Client: How does a nanobody grip a site made largely of loops, where prolines and aromatic rings lie among charged side chains? My target is an InlB B-repeat-containing protein from Bifidobacterium panos.

Target sequence: DGKLPLPYKPGYKFDGWYDEQGNLITSVEDAIGKKLHAKWTSMNDAFDPNGGTLPSDWTGEDGKLPVPTRDGYTFDGWYDDEGNLITSVEDAIGKKLHARWSKVNALASTGATGLAAALTALALAATGFAASALRRRRSH

Starting nanobody: EVQLVESGGGLVQAGGSLRLSCVASGITISSHFMAWYRQPPGNERDWVATIFLDITMYADSVKGRFTVSRDNAKNTLYLQMNSLEPEDTATYYCWDQNRKIWGQGTLVTVSS

The two are predicted to dock like this:
């Protein structure tokens, strides 16, 4: 299908395939006849959690970006320096990403252990993110 | 039935060599992106090497020591591992990127 593979490595963001001259190579067609090497960027350098905490077990498997957490906030997504929402490792190649957050009203979030309003988890599933566990809505 | 079956793992002294094999059945791998990954005990899988046609790609940690190759007539992927170190201890998995299937894994233990 013309796409190069997205390998993964624990704690590192895959930052693309490069030829011996330092050019980013993005397709099988452009890769033929070339010797390629992978570039990796530490997740601590690639992802600015902007007050949040990065997950310790992220690998980038399946092209998924890490899902950070920040007490009292809902994660709104990863954004590049130009303000674009970035939703996959493939789209993040060569970019530093910045978390954006929405503050949760303390009264609204106190349904902690059983809140029915888990809106963010559903929205982020479509983008490849998983929201941190809301305080479950388990009937007591 | 489509499957990948790894073999050739075992116990080896540091500085030694092993050759891993991955035999594919039910599919032809000659035009696929085929890869080796490894999973050290208690850790996540980590990419080792990829081969596509005559293009080979290696993780920095194994470059110069490991060689990935393929025998299309035998529908088999190989990983030649030389100059093994204890840090190479892991279960090694064959991965067909095109079909998104894993082999069962073969354990390599490198003793000091």
């Amino acid at each position: 299908d013309g796409k190069l593979p997205l390998p993964y490595k624990p704690g590192y963001k895959f930052d693309g395939w490069y030829d011996e001259q330092g050019n980013l190579i993005t397709s099988v067609e452009d890769a033929i006849g070339k010797k390629l090497h992978a570039k990796w960027t530490s997740m601590n350098d690639a992802f600015d959690p902007n007050g949040g905490t990065l997950p310790s077990d992220w690998t980038g498997e399946d092209g998924k970006l890490p899902v950070p957490t920040r007490d009292g906030y809902t994660f709104d997504g990863w954004y590049d320096d130009e303000g674009n929402l970035i939703t996959s490792v493939e789209d993040a190649i060569g970019k530093k990403l910045h978390a954006r957050w929405s503050k949760v009203n303390a009264l609204a979030s106190t349904g902690a252990t059983g809140l029915a309003a888990a809106l963010t988890a559903l929205a982020l599933a479509a983008t490849g993110f998983a929201a941190s566990a809301l305080r479950r809505r388990r009937s007591h | 039935e489509v499957q990948l079956v790894e073999s050739g793992g075992g116990l080896v002294q540091a500085g030694g060599s092993l050759r891993l094999s991955c035999v594919a059945s039910g599919i032809t791998i000659s035009s696929h992106f085929m890869a080796w990954y490894r999973q050290p005990p208690g850790n996540e899988r980590d990419w080792v090497a990829t081969i596509f046609l005559d293009i080979t790609m290696y993780a920095d940690s194994v470059k110069g020591r490991f060689t990935v190759s393929r025998d299309n007539a035998k529908n088999t992927l190989y990983l030649q591992m030389n100059s093994l170190e204890p840090e190479d201890t892991a279960t090694y998995y064959c991965w067909d990127q095109n079909r998104k299937i894993w082999g069962q894994g073969t354990l390599v233990t490198v003793s000091s």

Consultant: It has to cover the nonpolar surfaces while leaving polar groups access to water or a partner. Every structure and binding verdict here comes from computation rather than experiment. Numbering runs sequentially along each chain, with no antibody scheme.

In the starting model, the binder's framework residue W47 lies against target P7, W17 and W40, and its backbone hydrogen-bonds to that of target Y8. From the binding loops, F33 in CDR1 meets target L4, P5 and V28, CDR2 covers an adjoining nonpolar patch, and Q97 in CDR3 touches target P5.

Client: So if I introduce M57→K in the binder, does binding go down?

Consultant: Yes, predicted binding drops sharply. M57, in CDR2, rests on target W17 and L36, whereas the lysine variant has no reliable placement. Lysine is similarly long and flexible, but its charged tip is probably costly to bury against those nonpolar groups. The starting design remains the current lead.

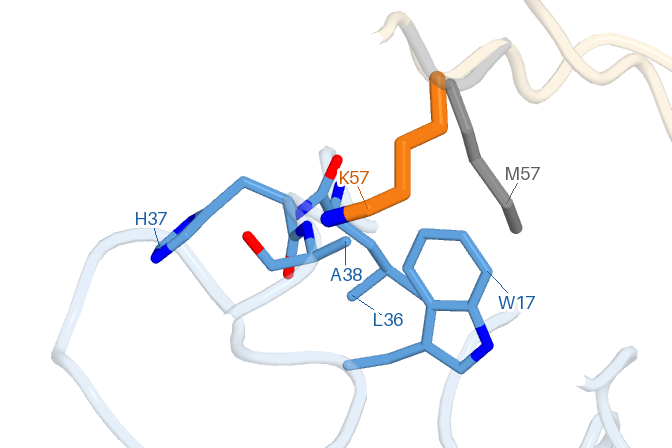
M57→K laid onto the earlier pose, with the old side chain gray, the new one orange, and target W17, L36, H37 and A38 blue. Throughout, dashed lines are the polar contacts of just the one model drawn; some don't hold up in repeat predictions, and the text doesn't count them.

Client: Judge the F52→V variant: does binding to the target drop?

Consultant: Yes, it is predicted to drop. The ring of F52, in CDR2, leans on V28 in a target helix. With valine, the model cannot settle on a complex, plausibly because the shorter side chain falls short of that partner.

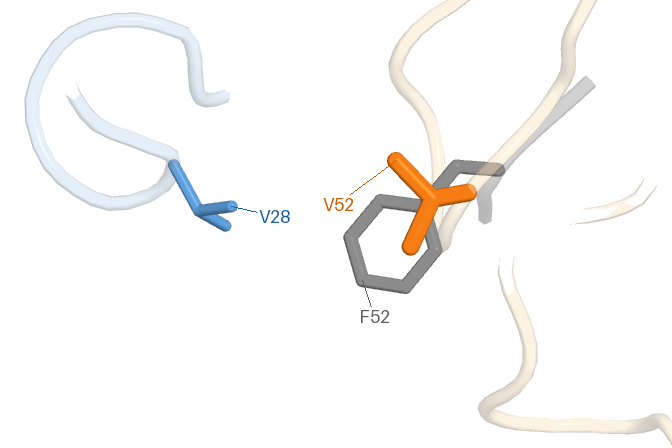
F52→V beside target V28.

Client: Does T50→V tend to improve or spoil binding?

Consultant: It spoils predicted binding badly. T50, in CDR2, only grazes target P5, yet this replacement leaves the docking uncertain. Valine has nearly the same shape, with a methyl in place of the hydroxyl. That hydroxyl may matter, but the contacts don't explain so large a loss.

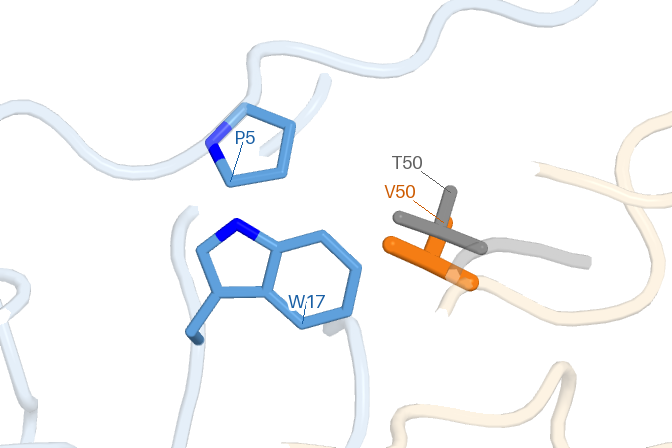
T50→V with target P5 and W17.

Client: Could I55→A give the binder a tighter hold?

Consultant: No, a looser hold is expected. I55, also in CDR2, sits against target A31 and I32, and no dependable arrangement emerges with alanine. Trimming the side chain to a methyl presumably gives up useful nonpolar contact.

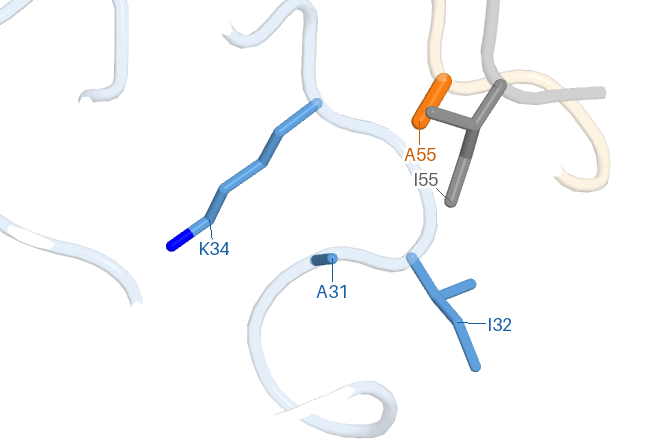
I55→A near target A31, I32 and K34.

Client: Does M57→V improve binding, or is it a liability?

Consultant: It's a serious predicted liability. Methionine reaches target W17 and L36, while the valine variant cannot be placed with confidence. Removing charge from the question doesn't remove the penalty: valine is nonpolar, but perhaps too short to span the gap.

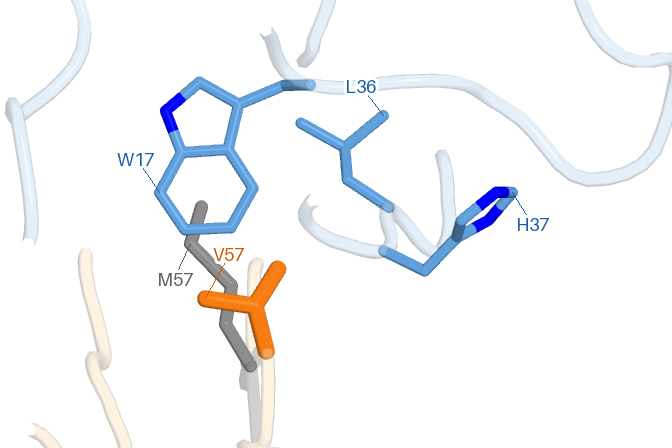
M57→V with target W17, L36 and H37.

Client: How should M57→L rank against the current lead?

Consultant: Far below it in predicted binding. Leucine is close to methionine in size, yet it gives no trustworthy picture of contact with target W17 and L36. Taken with lysine and valine, this suggests that the spot suits a side chain that is at once uncharged, slender and flexible.

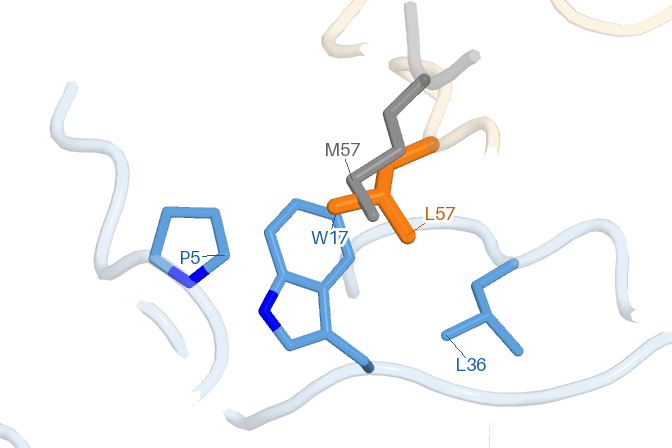
M57→L among target P5, W17 and L36.

Client: If I introduce F52→W, does binding go down?

Consultant: Yes, the prediction is a drop. Phenylalanine's contact with target V28 gives way to an unresolved binding geometry. Tryptophan keeps the aromatic character but may be too bulky. Since the smaller valine also loses, a single ring seems the better fit.

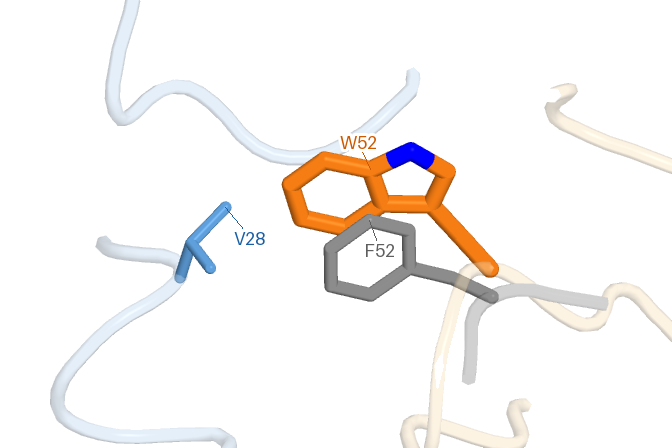
F52→W next to target V28.

Client: Judge I55→Y for me: does binding drop?

Consultant: Yes, computed binding drops steeply. Isoleucine contacts target A31 and I32, but where the tyrosine variant sits is unclear. A long, rigid ring might crowd this patch, or put its hydroxyl where it has no partner.

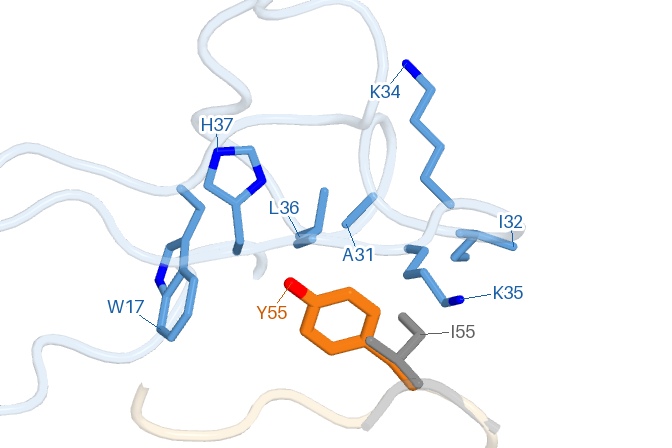
I55→Y laid onto the earlier pose, with target residues including A31, I32, K34 and L36.

Client: Could you tell me whether T50→Y tends to improve or spoil binding?

Consultant: It improves predicted binding. Where threonine hardly reaches target P5, tyrosine lies against both P5 and P7. Aromatic faces pair well with proline rings, whose slightly polarized C–H bonds can point toward the aromatic electrons, and that is a likely source of the gain. Y50 is carried forward in the current lead.

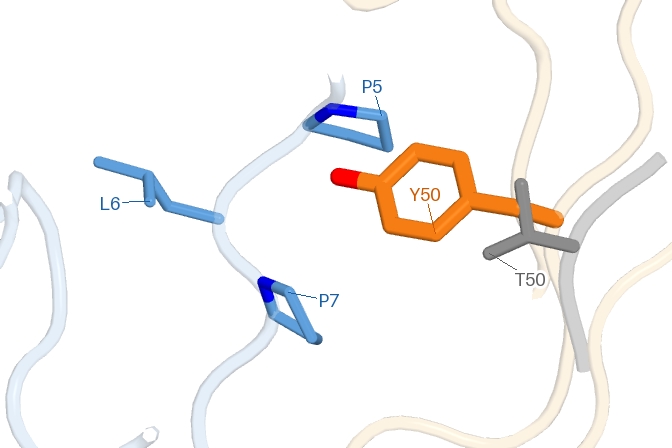
T50→Y alongside target P5, L6 and P7.

Client: Could F33→W tighten the hold on the target?

Consultant: Yes, the modelled hold is tighter. This CDR1 position touches target L4, P5 and V28 both before and after the replacement. With the partners unchanged, I infer that the broader indole ring covers them more fully. The current lead now carries W33 and Y50.

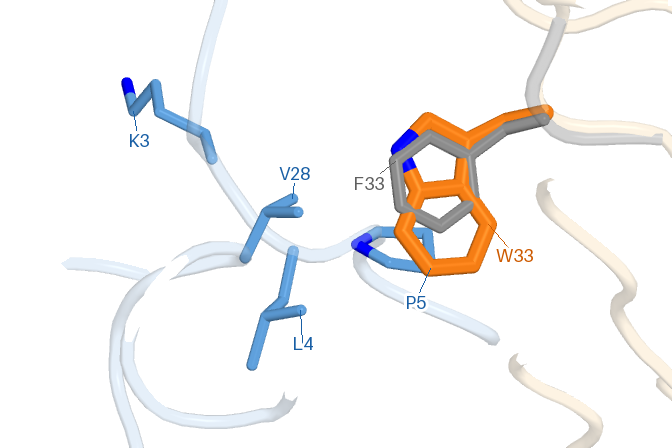
F33→W with target K3, L4, P5 and V28.

Client: Is W33→V an improvement or a liability?

Consultant: It's a major liability in the predictions. Tryptophan spans target L4, P5 and V28, and with valine no convincing complex forms. Both aromatic residues seen here bridge the target's loop and helix, which a small branched side chain probably cannot do.

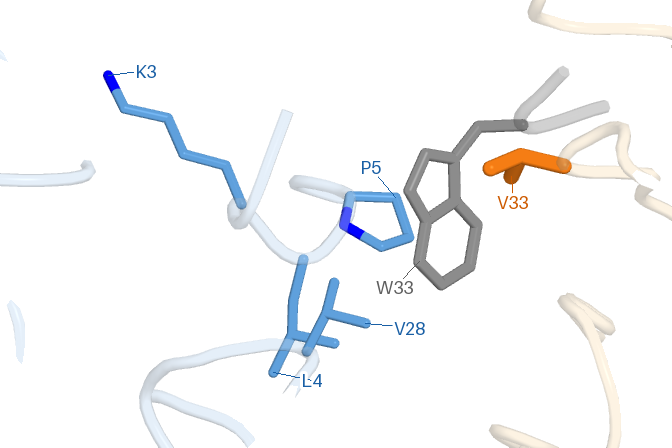
W33→V facing target K3, L4, P5 and V28.

Client: Where does I55→L rank against the current lead?

Consultant: Above it for predicted binding. In the design carrying W33 and Y50, I55 only brushes target V28 and A31, whereas leucine settles against A31. Moving the branch one carbon farther from the backbone may give a closer fit. The gain comes even though binder D46 loses a contact with target K9. L55 joins the current lead at this step.

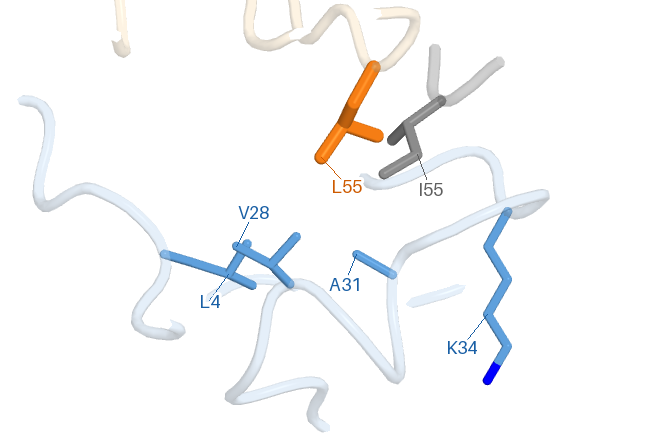
I55→L near target L4, V28, A31 and K34.

Client: So if I introduce Y50→L, does binding go down?

Consultant: Yes, it is predicted to fall a long way. Leucine keeps target P5 and picks up W17, but lets go of P7. Elsewhere, binder W47 gains contact with target A38. New contacts need not make a better interface, and these apparently cannot make up for a ring lying across both prolines.

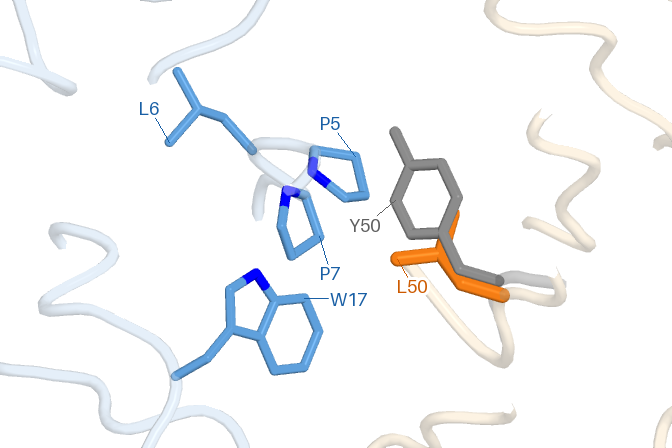
Y50→L with target P5, L6, P7 and W17.

Client: Judge the L55→F variant: does binding drop?

Consultant: Yes, modelled binding drops. Both side chains touch target A31, so the contacts alone don't account for it. Given the earlier losses with alanine and tyrosine, the position seems to prefer a medium-sized aliphatic group to either a methyl or a ring.

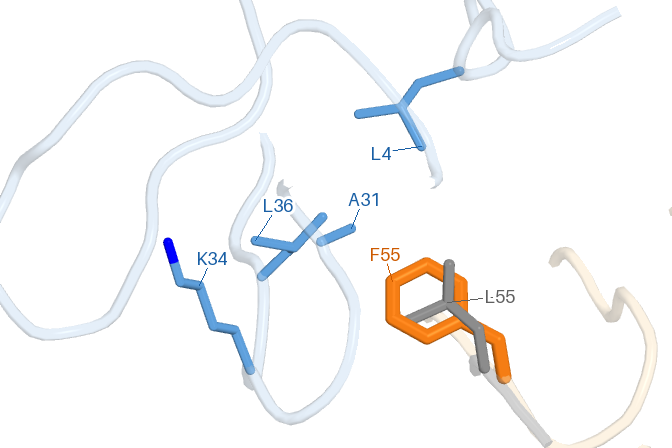
L55→F beside target L4, A31, K34 and L36.

Client: Would I101→V tend to improve binding or spoil it?

Consultant: It seems to do neither, as predicted binding is about the same. Neither residue at this CDR3 position keeps a steady contact with the target, which may be why the change matters little. Binder R45 loses its contact with target Y8 at no evident cost. The current lead keeps I101.

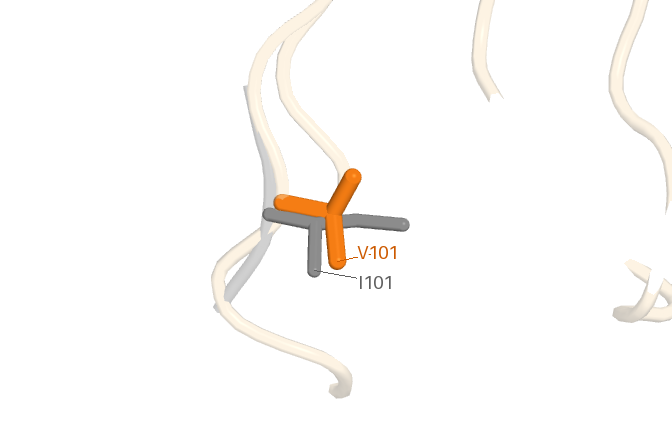
I101→V, with no target residue close enough to be drawn.

Client: Could Y50→M give a tighter hold?

Consultant: No, a much looser one is predicted. Tyrosine's seat on target P5 and P7 is replaced by an uncertain docking. Methionine offers length and nonpolar surface but no flat, rigid face. As with leucine, being hydrophobic appears insufficient here.

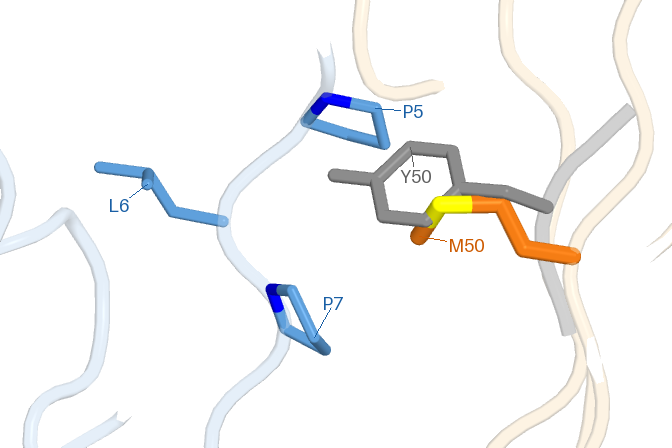
Y50→M near target P5, L6 and P7.

Client: Does Y50→G help binding, or is it a liability?

Consultant: It's a severe computed liability. Glycine removes the side chain that covers target P5 and P7, and the binder's position becomes ill defined. Its extra backbone freedom could also loosen the start of CDR2.

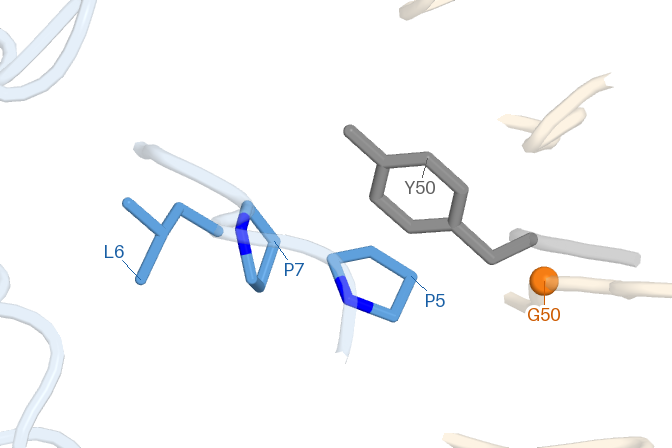
Y50→G opposite target P5, L6 and P7.

Client: How should Y50→N be ranked against the current lead?

Consultant: Below it in expected binding. Asparagine retains target P5 but loses P7, while binder W33 gains a hydrogen bond to the backbone of target K3. That bond may help explain why this step costs less than leucine, methionine or glycine does. Tyrosine stays.

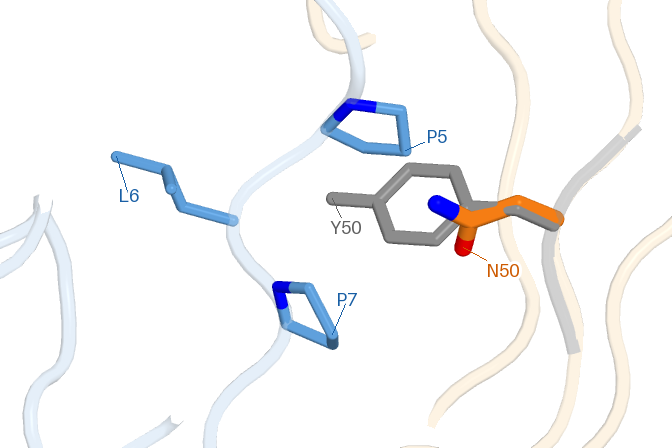
Y50→N with target P5, L6 and P7.

Client: Which design comes out best overall?

Consultant: The one combining T50→Y, F33→W and I55→L. Its predicted binding is far better than that of the start, and its interface is modelled with confidence.

Its sequence: EVQLVESGGGLVQAGGSLRLSCVASGITISSHWMAWYRQPPGNERDWVAYIFLDLTMYADSVKGRFTVSRDNAKNTLYLQMNSLEPEDTATYYCWDQNRKIWGQGTLVTVSS

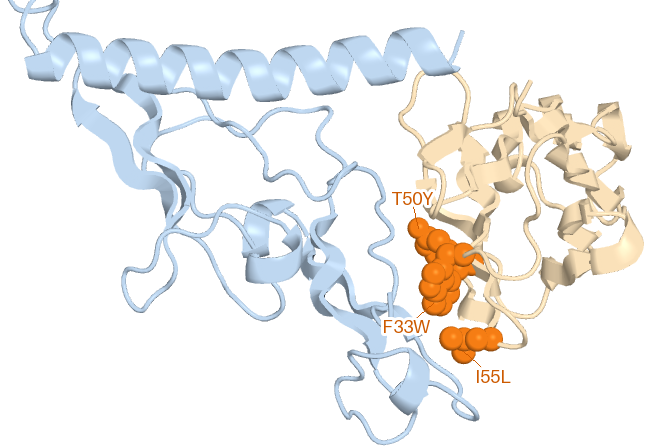
The whole final complex, with the target pale blue, the binder pale orange, and binder side chains W33, Y50 and L55 as orange spheres.

Client: What does this target want from a binder?

Consultant: The predictions favor aromatic faces over its proline-rich loop. Tyrosine at binder position 50 covers target P5 and P7, and tryptophan at 33 spans target L4, P5 and V28. Around them, they favor closely fitted nonpolar side chains: phenylalanine at 52 on target V28, leucine at 55 on target A31, and methionine at 57 on target W17.

The framework supplies much of the remaining modelled interface. Binder W47 meets target P7, W17 and W40 and keeps its backbone hydrogen bond to target Y8. Binder Y37 and R45 also lie against Y8, and binder E44 and D46 touch target P10. Binder E44 sits near the like-charged target D57 as well, a possible repulsion. No step changes these framework positions, so their preferences remain open.

The predictions argue against giving up the rings at binder positions 33 and 50, putting a positive charge or a branched chain at 57, making 52 smaller or larger, or placing alanine or an aromatic ring at 55. On this surface they favor a particular shape and reach at each position over hydrophobicity alone.